Mutating an antibody Fv against a DUF1737 domain-containing protein

The target is a DUF1737 domain-containing protein: MKVYRFITGPDDAKFCHRVTEALNKGWELAGSPSYAFNAASGVMHCGQAVTKVVEGKEYHPDMKLGEQ

The starting Fv, with its heavy chain (HC) and light chain (LC) each numbered sequentially: VH: QVQLVESGGGVVRPGRSLRLSCAASGFTISDYESNWVRQAPGKGLEWVAYISADGNIKYYRDSVKGRFTISRDDSKNTLYLQMNSLRTEDTAVYYCARDDDNNKESWLPGVALGVWGLGTTVTVSS VL: DIVMTQSPLSLSVTPGEPASISCRSSQSVEDNDDDDLLDWYLQKPGHSPQLLIYLASKRASGVPDRFSGSGSGTEYTLKISRVEAEDVGVYYCMQSFQTPFTFGQGTKLEIK

Folding the sequences together gives this model.
């Protein structure tokens, strides 16, 4: 099974640590990061897609993808 | 021992200013997200303001935006709330609060207020 | 703003008996990574608030295992398996999914 996550957050160091933690858990970067102004919050937000191959499992709609 | 101690509360007339201080000990304040939370007499808790650990992200509730400023002096290990144009509705006990160690250590999302100060009282009355 | 609604607002419990407090949000407070950005706090009489539960179900350090949190999306529950005298106070849920961060109105727990 191939799993997709889109990690997002405000433009601060916590975002980078969350992505780094995902990489150390076997996730891989998928594409370029995104960076956009969030008008509701008044701050810049970051996004980074990551993917992971999980052997021996099939996708179900009720799975928690971040726990894979 | 980890501790937060607020000061700078008092009784003031509407339209005046106060600066609240929150002195941190036992930890480095710039390593943590910090918040101000207030509680009006006989009422529940109300979030006021947030500052990120690196100091670059600040959020405010709408009723204080433009009047209150959260800030930090890392050399004094102290969080501040500058309160301008005070209104009677701002009367409350003001708490500073820090992110929980377990939430910080694991880089978990959200704000989890694991350490609280003792509170300082602000009374705005004519 | 996300409105957090607690039920009941007041609860009177015999020591040793279970208690349950619910918190409903006006919109989902679950993020796109399936984390529920919902906390529970206790404010004992005359004290500052203290964190009990974060991310809906994780106990803060030093919180007894008789406290547990559950739920997802818009419906959350705090359970106390056996109420003790030290559990008296006002319980608040809080969402940190989006600003402004908002608390429920509080649930006062008393001993019968």
């Amino acid at each position: 099974m191939k799993v997709y996550r889109f990690i997002t957050g405000p433009d601060d160091a916590k975002f980078c640590h969350r992505v780094t933690e995902a990489l150390n858990k076997g996730w891989e970067l998928a594409g370029s990061p995104s960076y956009a102004f969030n008008a509701a919050s008044g701050v810049m937000h970051c996004g980074q897609a990551v993917t992971k191959v999980v052997e021996g499992k099939e996708y179900h709609p009720d799975m928690k993808l971040g726990e894979q | 021992q980890v501790q937060l101690v607020e000061s700078g509360g008092g009784v003031v007339r509407p339209g005046r200013s106060l600066r609240l201080s929150c002195a941190a000990s036992g930890f480095t304040i710039s390593d943590y997200e910090s918040n101000w939370v207030r509680q009006a007499p006989g009422k529940g808790l109300e979030w006021v303001a947030y500052i990120s650990a690196d100091g670059n992200i600040k959020y405010y509730r709408d009723s204080v935006k433009g009047r209150f400023t959260i800030s930090r002096d890392d050399s004094k290990n102290t969080l501040y709330l500058q309160m301008n144009s005070l209104r009677t509705e701002d009367t409350a006990v003001y708490y500073c609060a820090r992110d929980d160690d377990n939430n910080k250590e694991s880089w978990l999302p959200g704000v989890a207020l694991g350490v609280w100060g003792l509170g300082t009282t602000v009374t705005v009355s004519s | 703003d996300i409105v957090m609604t607690q039920s009941p607002l007041s609860l009177s419990v015999t020591p040793g008996e279970p208690a349950s407090i619910s918190c409903r949000s006006s919109q989902s407070v679950e993020d796109n990574d399936d984390d529920d950005l919902l906390d529970w706090y206790l404010q004992k009489p005359g004290h500052s608030p203290q964190l009990l539960i974060y991310l809906a179900s994780k106990r803060a350090s030093g919180v007894p295992d008789r406290f547990s949190g559950s739920g997802s999306g818009t419906e959350y529950t705090l359970k106390i398996s056996r109420v003790e005298a030290e559990d008296v106070g006002v319980y608040y849920c809080m969402q940190s999914f989006q600003t402004p961060f908002t608390f429920g109105q509080g649930t006062k727990l008393e001993i019968k």

Nothing here is measured; every structure and outcome is a computed prediction.

1. HC I57 rests on target P10 and V43, while the backbones of HC L108 and LC D34 hydrogen-bond to target K14 and K64, respectively. Would HC I57F, HC L108D and LC D34G help or hurt the interaction? Prediction: hurt, badly. No reliable pose emerges, so contacts cannot explain the loss. The starting design remains the template, the best so far.

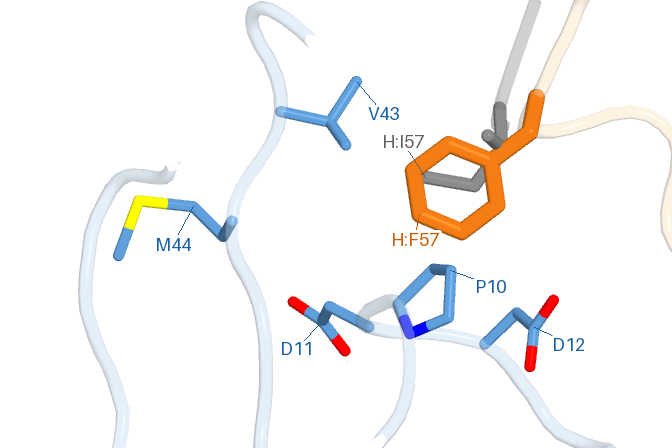
HC I57F, with the old side chain gray, the new one orange, and target P10, D11, D12, V43 and M44 blue. Each close-up shows one of several predicted models, with close polar atoms joined by dashes; a bond that most other predictions lack is treated as absent in the text.

2. HC W107 lies against target K14 and H17, LC E30 has no lasting contact, and LC D36 grazes target K64. Evaluate HC W107N, LC E30W and LC D36W: better binder, worse binder, or equivalent? Prediction: worse binder. The pose is uncertain, though losing the broad tryptophan ring may contribute.

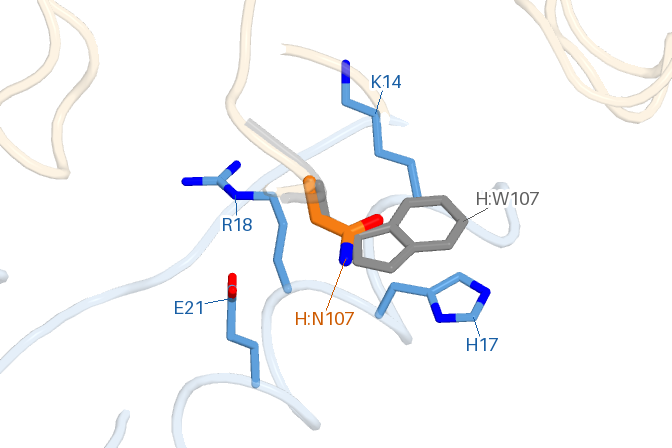
HC W107N beside target K14, H17, R18 and E21.

3. HC E33 forms a salt bridge with target K14, which HC W107 also touches, and LC N32 hydrogen-bonds to the target F6 backbone. Do HC E33W, HC W107S and LC N32M make a better binder? Prediction: no, a far worse one. The candidate has no dependable pose, plausibly because it gives up a charge pair, a ring and a hydrogen bond at once.

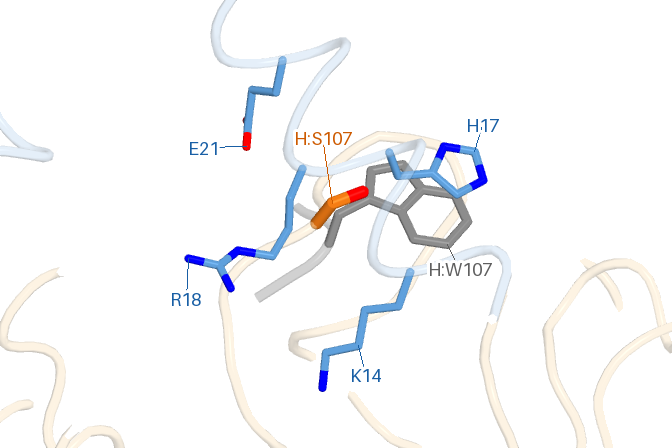
HC W107S beside target K14, H17, R18 and E21.

4. HC D54 brushes target D12 and A13, the HC G110 backbone hydrogen-bonds to target K14, and LC D33 pairs with target R5. Would HC D54G, HC G110I and LC D33L help or hurt? Prediction: hurt, by a lot. The pose is unresolved, but leucine cannot keep the salt bridge, and isoleucine may distort the loop where glycine sat.

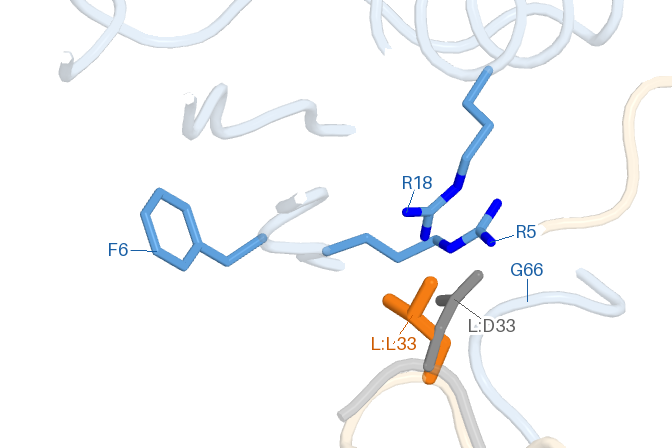
LC D33L with target R5, F6, R18 and G66.

5. HC N103 grazes target K14, HC L108 hydrogen-bonds to it through the backbone, and LC T99 has no steady partner. Are HC N103A, HC L108I and LC T99S better, worse or equivalent for binding? Prediction: better. HC I108 keeps the backbone bond and the other two make no stable contact, leaving the gain unexplained. This candidate becomes the template.

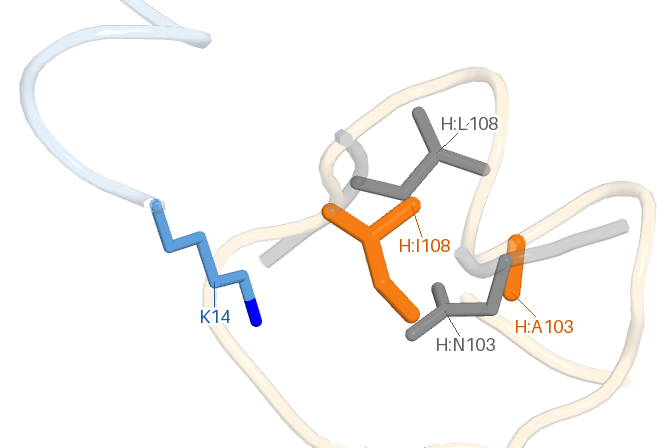
HC L108I and HC N103A with target K14.

6. HC I57 now sits on target P10 and D12, HC W107 meets target K14 and H17, and LC E30 has no regular contact. Do HC I57V, HC W107Y and LC E30V improve the binder? Prediction: no, they make it worse. Valine keeps both partners, and HC D54 gains contacts with target D12 and A13. Tyrosine, however, trades target K14 for R18, which may be the costly change.

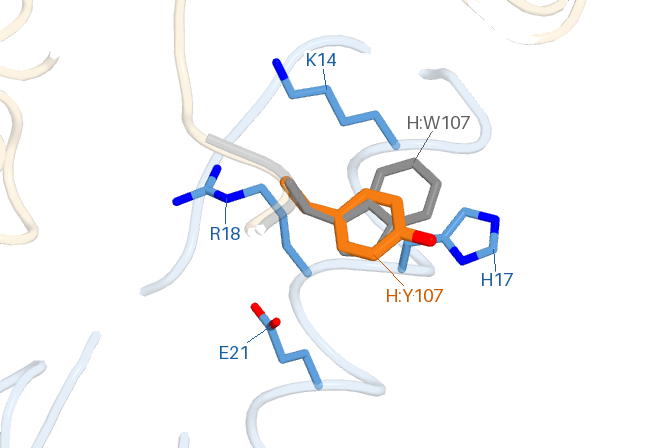
HC W107Y with target K14, H17, R18 and E21.

7. HC E33 pairs with target K14 near the like-charged D12, HC I57 touches target P10 and D12, and LC D34 skims target M63, K64 and L65. Would HC E33D, HC I57T and LC D34E help or hurt? Prediction: hurt. The salt bridge survives, LC E34 engages target K64 and the L65 backbone, and the HC W107 backbone bonds to target E21. But threonine leaves target P10 and D12 for V43, and that lost packing may outweigh the additions.

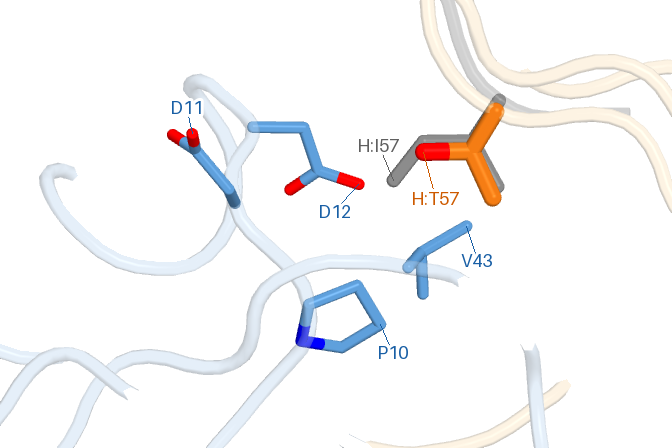
HC I57T with target P10, D11, D12 and V43.

8. HC I57 contacts target P10 and D12, HC W107 contacts target K14 and H17, and LC V29 has no consistent partner. Evaluate HC I57F, HC W107Y and LC V29L: better, worse or equivalent? Prediction: a much worse binder. Phenylalanine meets target D11, D12 and V43, tyrosine covers target K14, H17 and R18, and the LC adds hydrogen bonds to target T8 and K64. These contacts hardly explain the drop, though phenylalanine may be too bulky to settle on target P10.

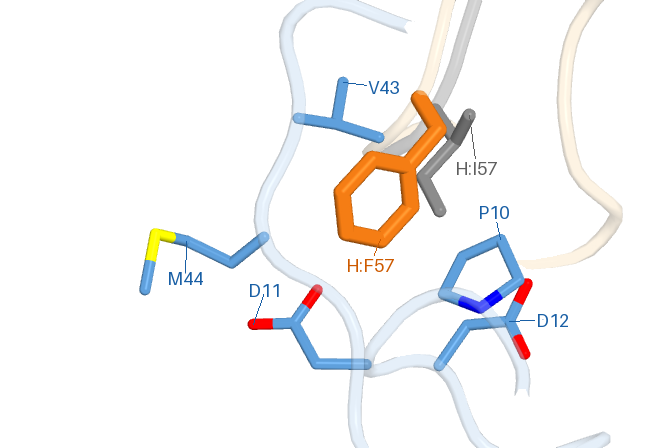
HC I57F with target P10, D11, D12, V43 and M44.

9. HC G55 has no lasting contact, HC I57 rests on target P10 and D12, and HC Y59 only brushes target P10, S41 and V43. Do HC G55R, HC I57V and HC Y59M make a better binder? Prediction: yes, they do. Valine nestles among target P10, D11, D12 and V43, methionine leans on target S41, and arginine finds no steady partner. HC S52 and HC D54 also close onto target D12, suggesting that slimmer side chains let this loop, CDR-H2, sit closer. All three mutations join the template.

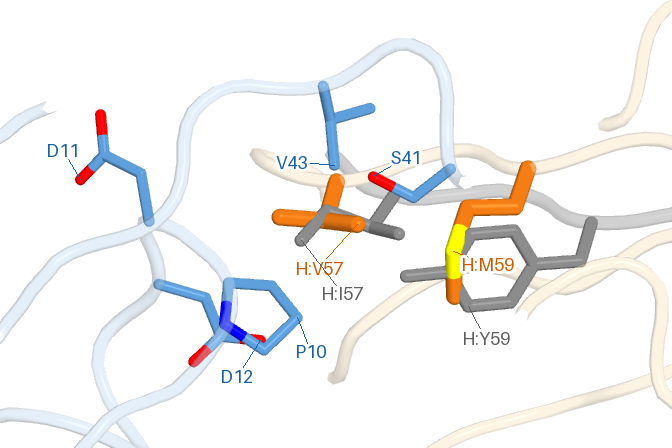
HC I57V and HC Y59M with target P10, D11, D12, S41 and V43.

10. HC V57 touches target P10, D11, D12 and V43, HC S106 grazes target E21, and the HC I108 backbone bonds to target K14. Would HC V57N, HC S106Y and HC I108K help or hurt? Prediction: hurt, severely. Asparagine hydrogen-bonds to target D12 and the D11 backbone but loses P10, which HC M59 picks up along with V43. The other two positions keep their contacts. Burying a polar amide may cost more than its bonds repay, and lysine may repel target K14.

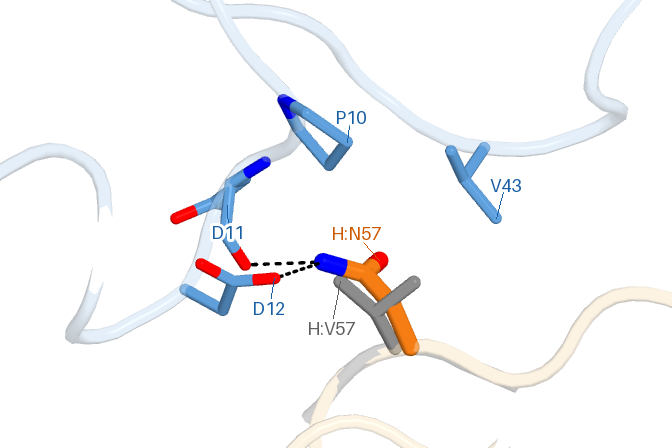
HC V57N with target P10, D11, D12 and V43.

11. HC W107 now spans target K14, H17 and R18, the HC I108 backbone holds target K14, and HC P109 skims target K14 and R18. Do HC W107Y, HC I108K and HC P109A give a better, worse or equivalent binder? Prediction: a worse one. Tyrosine gains a backbone hydrogen bond to target R18 but slips off K14, while the other two keep their contacts. Less cover for target K14 and a positive charge nearby are both plausible causes.

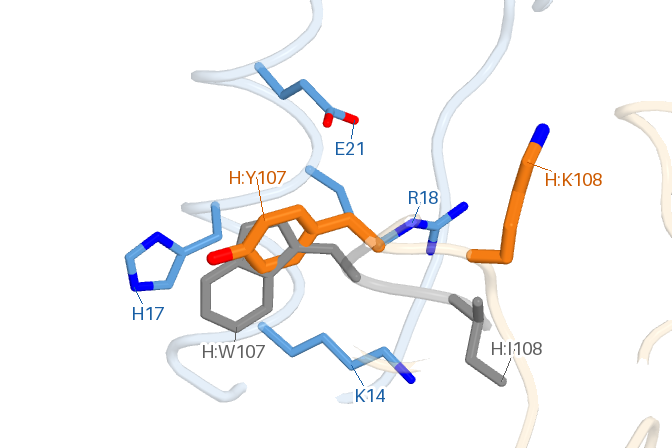
HC W107Y and HC I108K with target K14, H17, R18 and E21.

12. HC Y50 just reaches target D12, while HC D99 and HC A112 make no stable contact. Do HC Y50H, HC D99E and HC A112Q make a better binder? Prediction: yes. Histidine and glutamine have no steady partners, and glutamate grazes target K14. HC M59 gains target V43, and the charge of HC D54 no longer crowds target D12. Better electrostatics may be the reason, though no single mutation can be credited. This candidate is the new template.

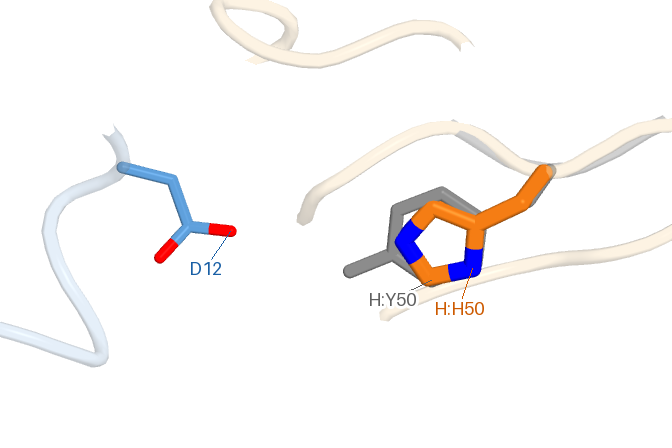
HC Y50H with target D12.

13. HC D54 touches target D12 and bonds to the A13 backbone, HC W107 covers target K14, H17 and R18, and LC D33 pairs with target R5. Would HC D54S, HC W107Y and LC D33E help or hurt? Prediction: hurt. The salt bridge holds, and tyrosine hydrogen-bonds to target H17 but loses K14. HC S54 and HC S52 bond to target D12, yet their loop sheds packing on target D11, D12, A13 and V43. The new bonds seem a poor exchange for that fit.

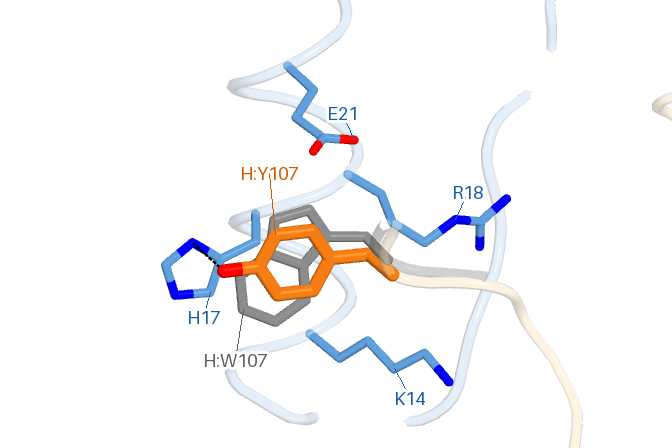
HC W107Y near target K14, H17, R18 and E21.

14. HC S52 rests on target D12, HC E99 brushes target K14, and HC W107 lies across target K14, H17 and R18. Evaluate HC S52R, HC E99Q and HC W107M: better, worse or equivalent? Prediction: a far worse binder. HC R52 and HC R55 form salt bridges with target D12 and D11, respectively, and glutamine still brushes target K14. However, HC R52 brings positive charge near that lysine, HC D54 loses its hold on target D12 and the A13 backbone, and methionine misses target R18. Any of these could contribute.

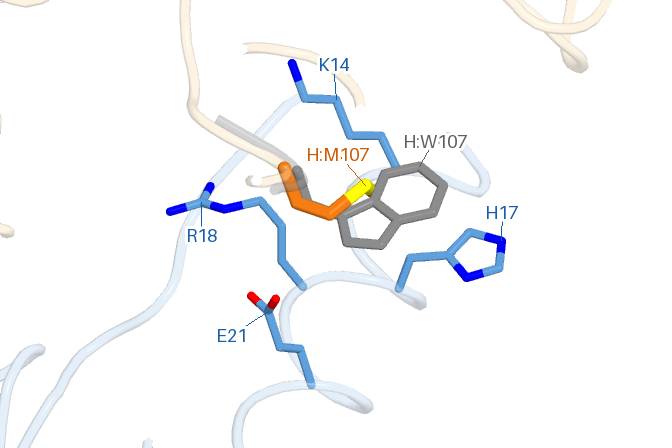
HC W107M with target K14, H17, R18 and E21.

15. HC D54 and HC N56 hydrogen-bond to the backbones of target A13 and D11, respectively, and HC V57 sits among target P10, D11, D12 and V43. Do HC D54K, HC N56F and HC V57E make a better binder? Prediction: no, a much worse one. Both bonds vanish, phenylalanine merely grazes target D12, and glutamate lands beside the like-charged target D11. Those changes probably outweigh a new backbone bond from HC K54 to target D12 and a salt bridge from HC R55 to target D11.

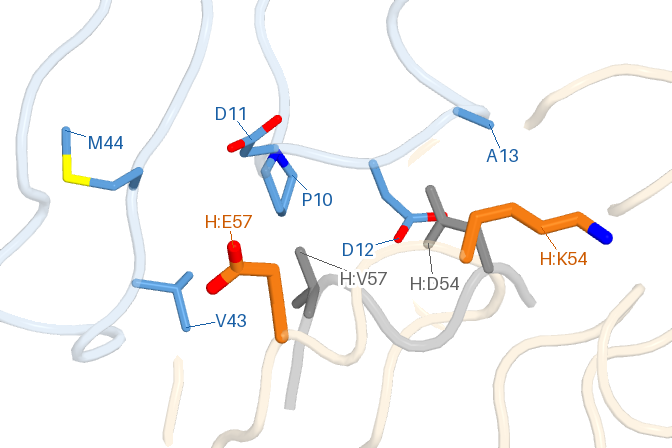
HC V57E and HC D54K with target P10, D11, D12, A13 and V43.

Candidate 12 is the best overall and is predicted to bind far better than the starting design. It carries HC Y50H, G55R, I57V, Y59M, D99E, N103A, L108I and A112Q, plus LC T99S.

Its sequence: VH: QVQLVESGGGVVRPGRSLRLSCAASGFTISDYESNWVRQAPGKGLEWVAHISADRNVKMYRDSVKGRFTISRDDSKNTLYLQMNSLRTEDTAVYYCAREDDNAKESWIPGVQLGVWGLGTTVTVSS VL: DIVMTQSPLSLSVTPGEPASISCRSSQSVEDNDDDDLLDWYLQKPGHSPQLLIYLASKRASGVPDRFSGSGSGTEYTLKISRVEAEDVGVYYCMQSFQSPFTFGQGTKLEIK

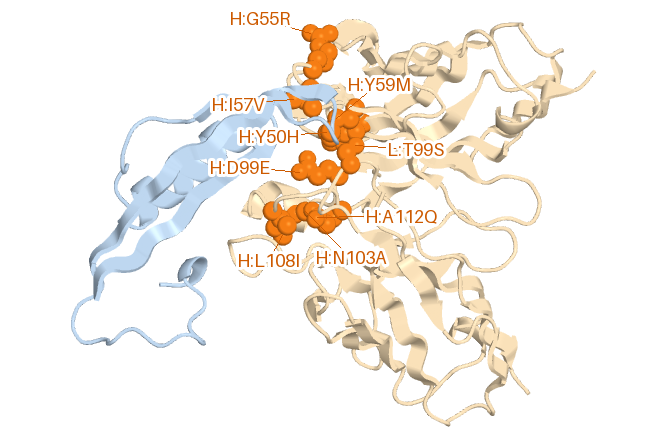
The final complex, with the target pale blue, the binder pale orange and the side chains changed from the start as orange spheres.

What does this target want from a binder? Because the mutations come in groups, the lessons for single positions are inferences. At the target helix bearing K14, H17 and R18, the predictions favor a broad tryptophan ring at HC 107; every candidate with tyrosine, methionine, serine or asparagine there falls behind. Target K14 also takes a salt bridge from HC E33 and backbone hydrogen bonds from HC I108 and HC G110. Candidates with either charge at HC 108 fare poorly.

Around target P10, D11, D12 and V43, the predictions favor a compact hydrophobic residue at HC 57, with valine and HC M59 together in the best design. Aromatic, polar and acidic replacements at HC 57 appear only in losing candidates. Nearby, a small HC S52 fits against target D12, while HC D54 and HC N56 supply short polar side chains that bond to the target backbone.

On the LC, the favored design keeps N32 on the target F6 backbone, the acidic D33 paired with target R5, and D34 against target K64. Overall, the predictions favor preserving this close fit and argue against trading it for extra hydrogen bonds or salt bridges.